The target is a PilZ domain-containing protein from a Gammaproteobacteria bacterium; PilZ domains are best known as sensors of the bacterial messenger cyclic di-GMP. The binder is an antibody Fv, with a heavy chain (HC) and a light chain (LC).

Target sequence: MEHRYHQRKSAHGEVELWRGDDLLGRFETRDVSLEGAFVKAEAKELETYDVVTVVVHDRRGGPLHRTLAMVVHQSQEGTGLLYEAEAPDLYRCLTRDLEAA

The site combined two surfaces. One was a charged loop, E42 to E47, with acids at E42, E45 and E47 and a lysine at K44. The other was a strand surface including Y49, V51, A69, M70 and Y83, with R19, D50 and E84 adding charge around it. In the starting model, HC mostly faced the acidic loop and LC covered most of the strand surface.

Starting binder: VH: DVQLQESGPSLVKPSQTLSLTCSVTGDSVTNNKWSWIRKFPGNRLEYMGYVRRSGSASYNPSLKSRISITRDTSKNQYYLDLNSVTTEDTATYYCANDRRDYWGQGTLVTVSA VL: DIVLTQSPATLSVTPGNSVSLSCRASQSIFMALHWYQQKSHESPRLLIKAATILESGIPSRFSGSGSGTDFTLSINSVETEDFGMYFCQQSATNNRTFGGGTKLEIK

The predicted pose of the binder on its target:
Amino acid sequence: MEHRYHQRKSAHGEVELWRGDDLLGRFETRDVSLEGAFVKAEAKELETYDVVTVVVHDRRGGPLHRTLAMVVHQSQEGTGLLYEAEAPDLYRCLTRDLEAA
Amino acid sequence: DVQLQESGPSLVKPSQTLSLTCSVTGDSVTNNKWSWIRKFPGNRLEYMGYVRRSGSASYNPSLKSRISITRDTSKNQYYLDLNSVTTEDTATYYCANDRRDYWGQGTLVTVSA
Amino acid sequence: DIVLTQSPATLSVTPGNSVSLSCRASQSIFMALHWYQQKSHESPRLLIKAATILESGIPSRFSGSGSGTDFTLSINSVETEDFGMYFCQQSATNNRTFGGGTKLEIK
């Protein structure tokens, strides 16, 4: 499944990627959609079809937002993630600061 | 084409270490995630663990105190070491790339006094 | 650990008929579920990856469906070469567990 399946917006937010209770790292997004995100780093500890939990912190004091996601693409340019379901709260948090800038 | 070949002893005594080698041809051992899987009598498969492209490994928790999976990039091989074996470790051992249809032929290892 | 429960344990079928094999995960694994076939004296063979994606070279009579916890492998019009063991495997966790298997046998 291509990460360009739905409209993607250039957005440079921060996500955490988790496997169970293990934080794999904090990554900057390149672009986001309601169903996914592309993060700028090649996550060498992940393989295509690995599942992670994507966590976004609401910088305005709101709750954590999270979704399961599957790795669908990896290259030197980054890692493509497909969410289990549409994640409007993640999308809103990741794109909110662009509007403020 | 990627090919995998297991090698090692077919008989190991209880309490010893089972050591197996997987030789990889057609690809670099650093370019994929490489795993060890075993099939017990009775057709049950058990995932044992894998080594990542980064060189770090992850293991089945039930084996965590006894298992090591490592690799040698100069020989293009990766390895299974399973310590303190018992007869319950009798199985056919496979090396494999989990997400591609590349499996070795398997090697039967019997643990017997 | 994520437990995968396959059912039925044995499925008897006359060639030409269609079958469905079930794999149920103890918690959501989204689409991180893969199906393998293993015939006697052979290594396992990947059939379906990521729940629904047919592996290259696998006949189109095989298909996969499901997401979350409930997954199905379907074989439309079973052929004699299809008899053997079928396993599901999850890749949502580092311990990529297998299901207990379903034996597909001739009726």

Binder residues below carry HC or LC, and the rest belong to the target. Numbering is sequential along each chain, not an antibody scheme. The structures and the direction of every binding change came from computation, and no measurement has confirmed them.

The first variant paired two LC substitutions, I53Y in CDR-L2 and N94Y in CDR-L3. If you made both, predicted binding stayed put, so the start remained the current lead. Y53 still rested on target Y49, as I53 had. N94 had hydrogen-bonded to target R19, while Y94 made no lasting contact. The pair perhaps balanced out, but neither substitution was isolated.

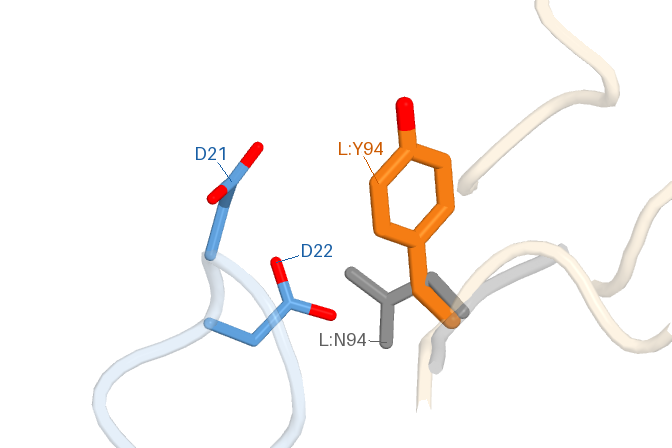
LC N94Y is shown with target D21 and D22, the old side chain in gray, the new one in orange and the target's residues in blue. These views use one predicted model apiece and draw its polar contacts as dashes; the text counts only contacts that most of the models share.

The next variant was HC R99D, in CDR-H3. With it, the association was predicted to improve, and it became the current lead. R99 had only grazed target E47, and D99 sat near that same acid, which charge alone would not favor. The likelier source was elsewhere: HC R53 gained a salt bridge with target E42, and HC R53 and S54 both now touched K44.

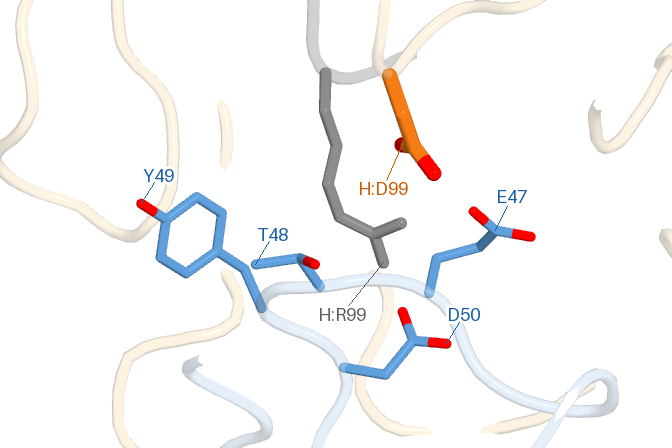
HC R99D is shown beside target E47, T48, Y49 and D50.

Then came HC K33L, in CDR-H1. With it in place, the binder was predicted to match the current lead, which stayed as it was. K33 had lain against target E47, and L33 did the same. Leucine gave up the positive charge, but K33 had formed no salt bridge there in the lead, which may be why little changed.

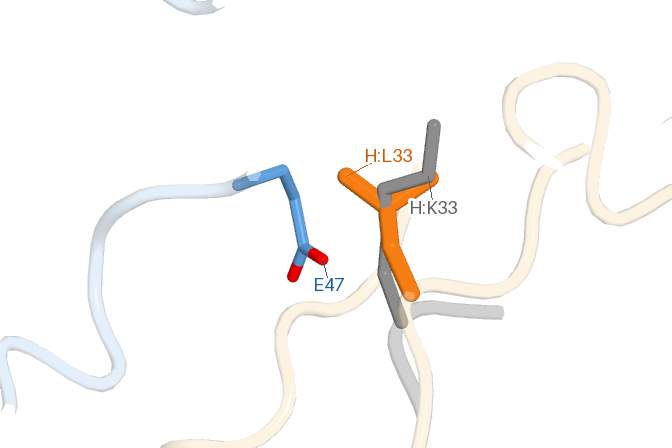
HC K33L is shown beside target E47.

LC F30L, in CDR-L1, was modelled as neither more nor less sticky toward the target, and the lead was kept. F30 had covered target A69, M70, Y83 and E84. L30 touched V51, L68, A69 and E84 instead. One hydrophobic side chain had replaced another, which probably kept much of the contact, even though LC N94 lost a hydrogen bond to D22.

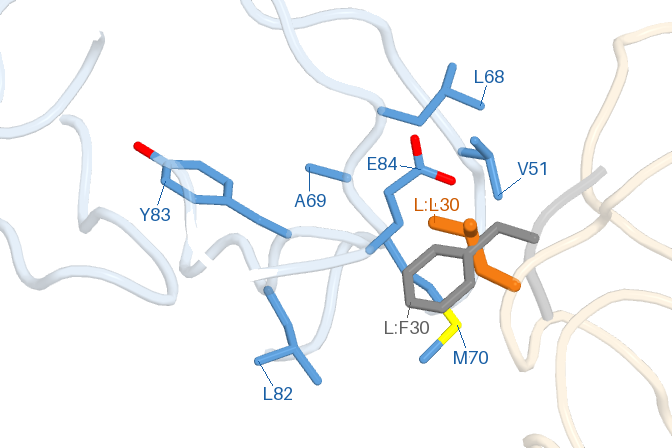
LC F30L is shown among target V51, L68, A69, M70, L82, Y83 and E84.

HC D99E lengthened the acid in CDR-H3. If you made it, predicted binding held level, and the lead did not change. Both D99 and E99 sat near target E47, another negative charge, so the chemistry was much the same. A few LC contacts disappeared, including one from I53 to Y49, without a clear predicted cost.

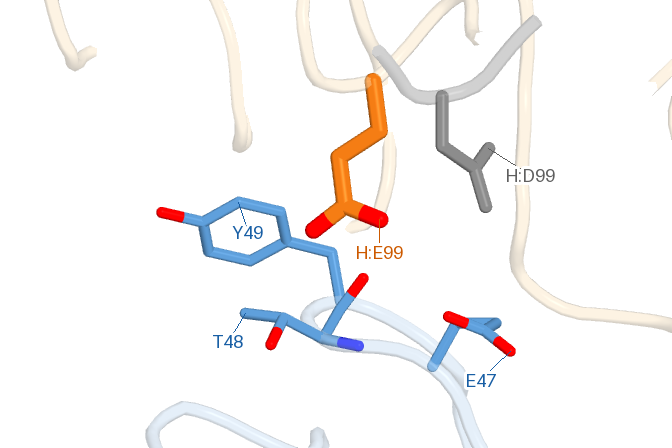
HC D99E is shown beside target E47, T48 and Y49.

The following variant joined HC K33G in CDR-H1 to LC T52S in CDR-L2. The predicted association seemed to hold, and the lead stayed. G33 replaced the side-chain contact to target E47 with a hydrogen bond from its own backbone, which may have compensated. LC residue 52 made no lasting contact before or after. HC R52 did lose its salt bridge with E45.

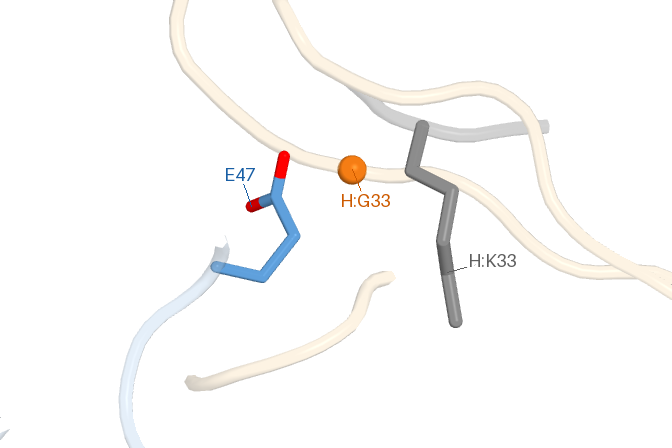
HC K33G is shown beside target E47.

HC S54L in CDR-H2 and LC S91T in CDR-L3 were made together. With both in place, the binder was predicted to underperform the current lead, and it was dropped. S54 had touched target K44 and hydrogen-bonded to E45; L54 kept neither. S91 had given a backbone hydrogen bond to R19, and T91 did not. Leucine cannot replace serine's polar contact, a plausible part of the loss, but the pair leaves the blame shared.

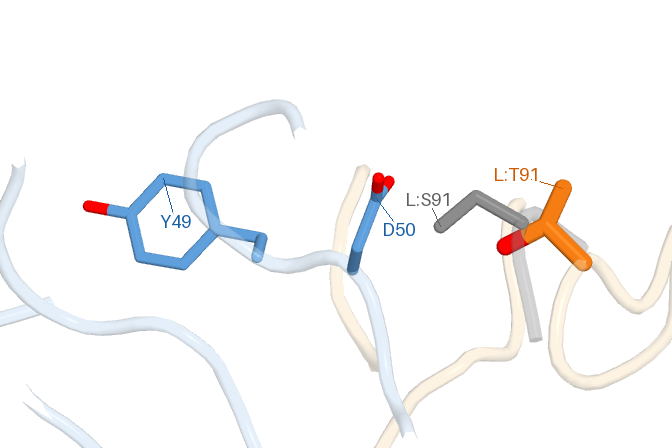
LC S91T is shown beside target Y49 and D50.

Two CDR-L1 substitutions came next, LC F30R and LC A32V. Together they were predicted to make the binder much less sticky toward the target, and the lead stood. F30 had covered A69, M70, Y83 and E84, and A32 had touched V51. The model could not place the variant reliably, so its new contacts can't be read. A charged arginine probably suited that largely hydrophobic patch poorly, though V32 may also have contributed.

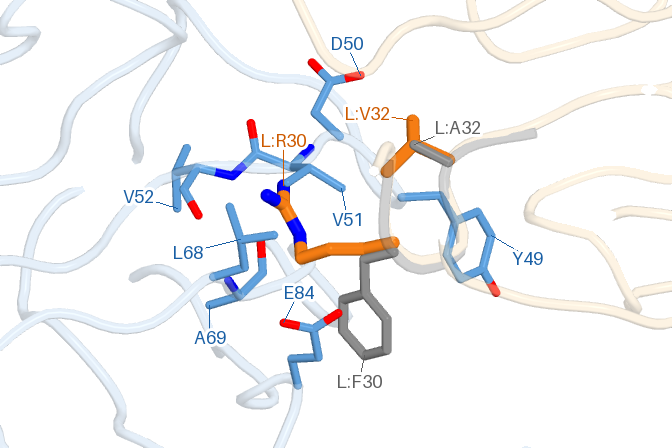
LC F30R and LC A32V are shown with target Y49, D50, V51, V52, L68, A69 and E84, the variant laid onto the earlier design's pose.

LC A32D in CDR-L1 was combined with LC T93I in CDR-L3. If you made both, predicted binding went down sharply, and the lead was unchanged. D32 still met target V51, but a larger, charged side chain was probably a poor swap for alanine there. I93 touched G20 in place of the backbone hydrogen bond T93 had made to R19. HC R53 also lost its salt bridge with E42. The two effects weren't separated.

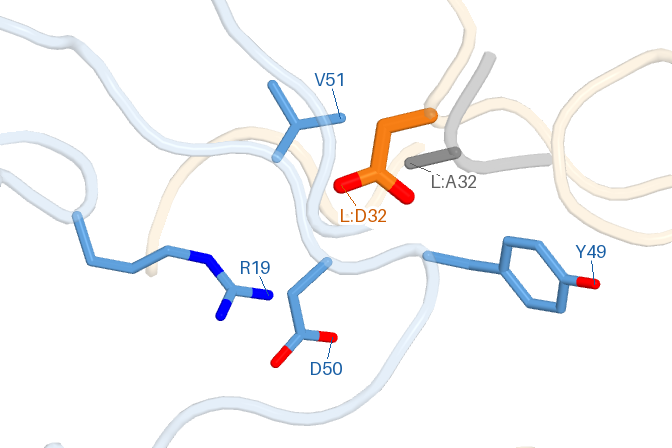
LC A32D is shown beside target R19, Y49, D50 and V51.

LC F30W in CDR-L1 was tried with LC S91D in CDR-L3. With this pair, the association was predicted to deteriorate badly, so the lead stayed. W30 kept all of F30's contacts and added V51 and L68. D91 gained a salt bridge with target R19 but sat close to D50, another acid. That repulsion may have hurt, as may the loss of salt bridges from HC R52 to E45 and HC R53 to E42.

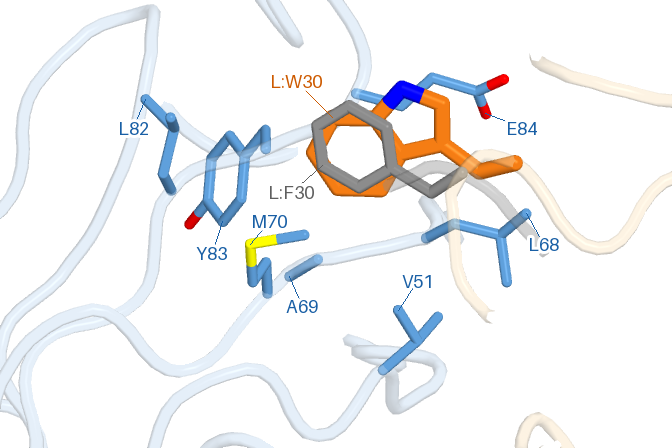
LC F30W is shown among target V51, L68, A69, M70, L82, Y83 and E84.

LC A32F and LC S91Y put two aromatics into the light-chain loops. With them in place, the binder was predicted to fall far behind the current lead, which was kept. F32 spread over target V51, L68, A69 and M70, while Y91 met V51 and hydrogen-bonded to the backbone of Y49. More contact did not help here: the binder settled in a different pose, perhaps because the added bulk no longer fit the old one.

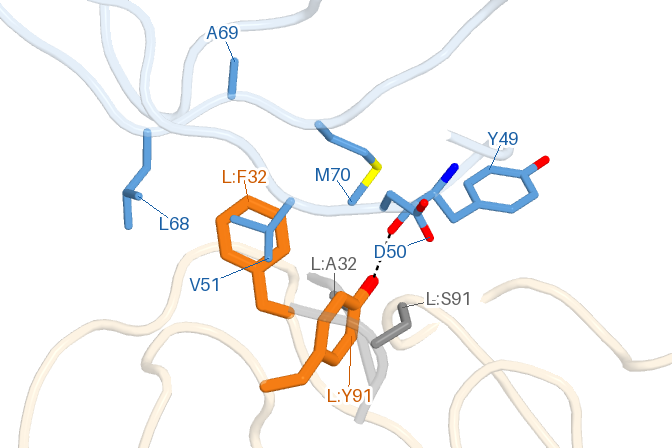
LC A32F and LC S91Y are shown among target Y49, D50, V51, L68, A69 and M70.

HC S56T in CDR-H2 was paired with LC A92I in CDR-L3. The result was modelled as less sticky toward the target, and the lead held its place. S56 had hydrogen-bonded to E45, and T56 made no lasting contact. I92 reached V51 and L68 but lost A92's backbone hydrogen bond to R19. HC R52 and R53 also gave up salt bridges with E45 and E42, a likely cost that new ones from HC R52 to D22 and HC R100 to E47 apparently didn't repay.

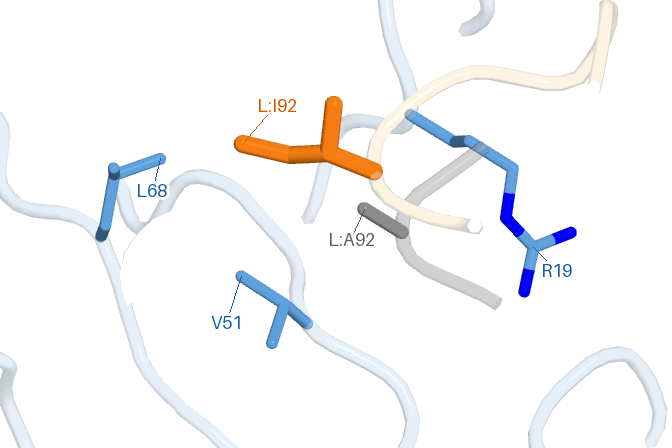
LC A92I is shown beside target R19, V51 and L68.

HC A57T in CDR-H2 and HC D99V in CDR-H3 were made together. If you made both, predicted binding went up, and the pair became the current lead. V99 rested on target Y49, where D99 had sat near the like-charged E47. Swapping that repulsion for a hydrophobic contact is a reasonable explanation. T57 touched nothing, but the two were not tested apart.

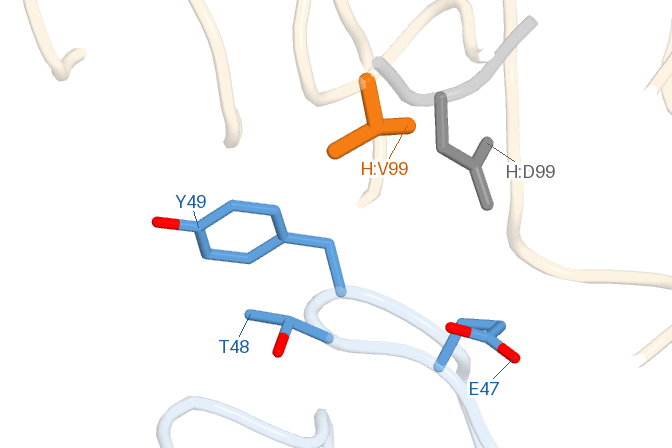
HC D99V is shown beside target E47, T48 and Y49.

HC S54R, in CDR-H2, was a single substitution. With it, the association was predicted to deteriorate severely, and the lead was retained. S54 had touched target K44 and E45 and hydrogen-bonded to E45. R54 merely grazed K44, a positive charge near its own, and formed no salt bridge with E45. Like charge and extra size both probably counted against it.

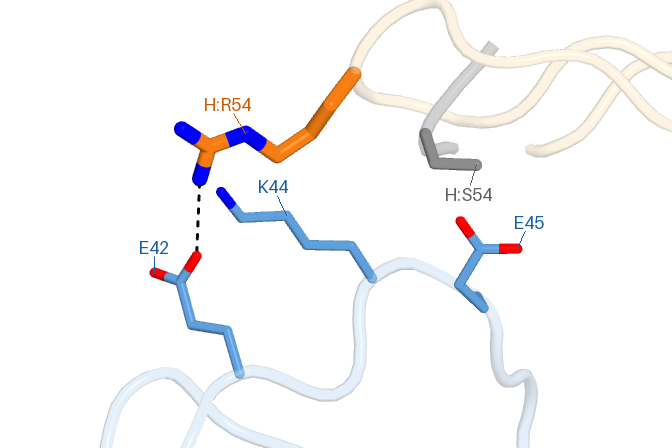
HC S54R is shown beside target E42, K44 and E45.

LC S91Y returned, this time with LC R96I, both in CDR-L3. With them in place, the binder was predicted to trail the current lead, which didn't move. Y91 kept the hydrogen bond to the backbone of target Y49 that S91 now made, and also touched Y49 and D50. R96 had held a salt bridge with D50, and I96 made no lasting contact. Isoleucine cannot replace that charge pair, a likely part of the loss.

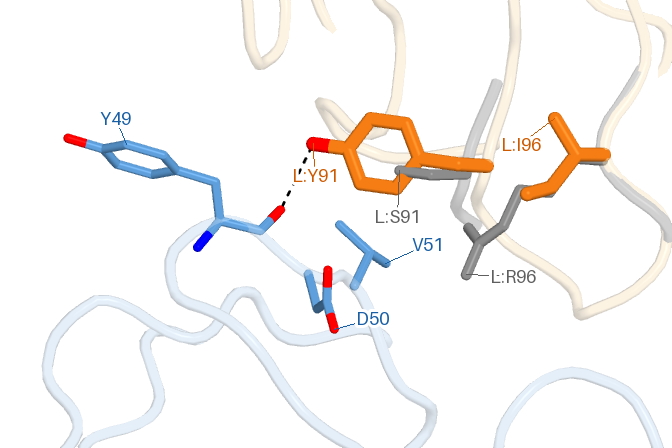
LC S91Y and LC R96I are shown beside target Y49, D50 and V51, with the old binder laid onto the new pose.

HC R53W in CDR-H2 came with LC A92V in CDR-L3. The pair was predicted to leave the binder less sticky toward the target, and the lead was kept. R53 had bridged E42 and E47, touched K44 and hydrogen-bonded to Q74 and the backbone of L46. W53 reached only E45. Losing the positive charge among those acids probably mattered, but the pose shifted and V92's share is unknown.

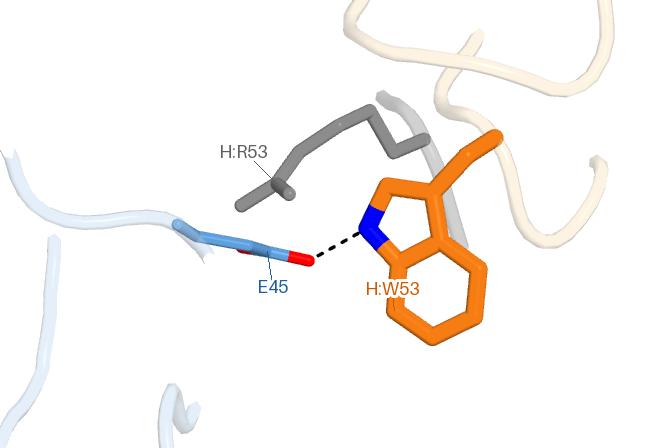
HC R53W is shown beside target E45, with the old binder laid onto the new pose.

HC K33L came back, now with HC D98T in CDR-H3. If you made both, predicted binding went up, and this variant became the current lead. L33 lay against target E47, as K33 had, and position 98 made no lasting contact either way. HC R52 gained a hydrogen bond to the backbone of E45, and LC A92 a backbone one to R19. K33L alone had been neutral on an earlier lead, so D98T or the changed background may have mattered. The contacts don't settle it.

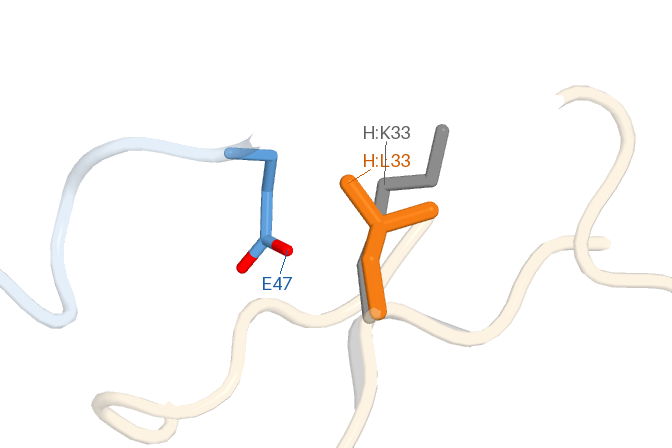
HC K33L is shown beside target E47.

That left this design as the overall best, predicted to bind far better than the start, with HC K33L, A57T, D98T and R99V.

Final binder: VH: DVQLQESGPSLVKPSQTLSLTCSVTGDSVTNNLWSWIRKFPGNRLEYMGYVRRSGSTSYNPSLKSRISITRDTSKNQYYLDLNSVTTEDTATYYCANTVRDYWGQGTLVTVSA VL: DIVLTQSPATLSVTPGNSVSLSCRASQSIFMALHWYQQKSHESPRLLIKAATILESGIPSRFSGSGSGTDFTLSINSVETEDFGMYFCQQSATNNRTFGGGTKLEIK

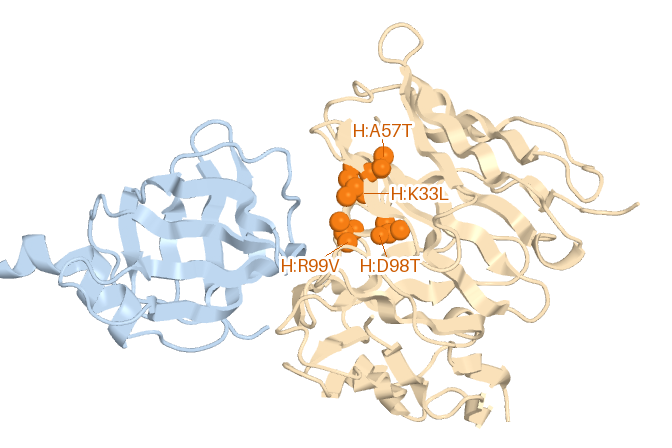
The whole final complex is shown with the target in pale blue, the binder in pale orange and the side chains that differ from the start as orange spheres.

As for what this target wanted from a binder, the predictions favored a positive HC 53 between E42 and E47, and a small, polar HC 54 beside K44 and E45. Arginine at 54 was costly on its own, and leucine lost ground in a pair. HC S56 was also worth keeping for E45, on weaker, paired evidence. At HC 99, aspartate was predicted to beat arginine, glutamate matched aspartate, and valine against Y49 came with a further gain alongside A57T. HC 33 tolerated lysine, leucine or glycine.

On the light chain, the predictions favored a hydrophobic residue at LC 30, over A69, M70 and Y83. Leucine matched phenylalanine, arginine failed in a pair, and tryptophan was never tested apart from S91D. They also favored small residues at LC 32, 91 and 92, where every replacement tried was larger and lost ground, though always in pairs. Arginine at LC 96 suited D50. LC 53 and 94 looked more forgiving.

The things to avoid were a positive charge beside K44, extra bulk against V51, and trading the HC arginines' salt bridges for more hydrophobic contact.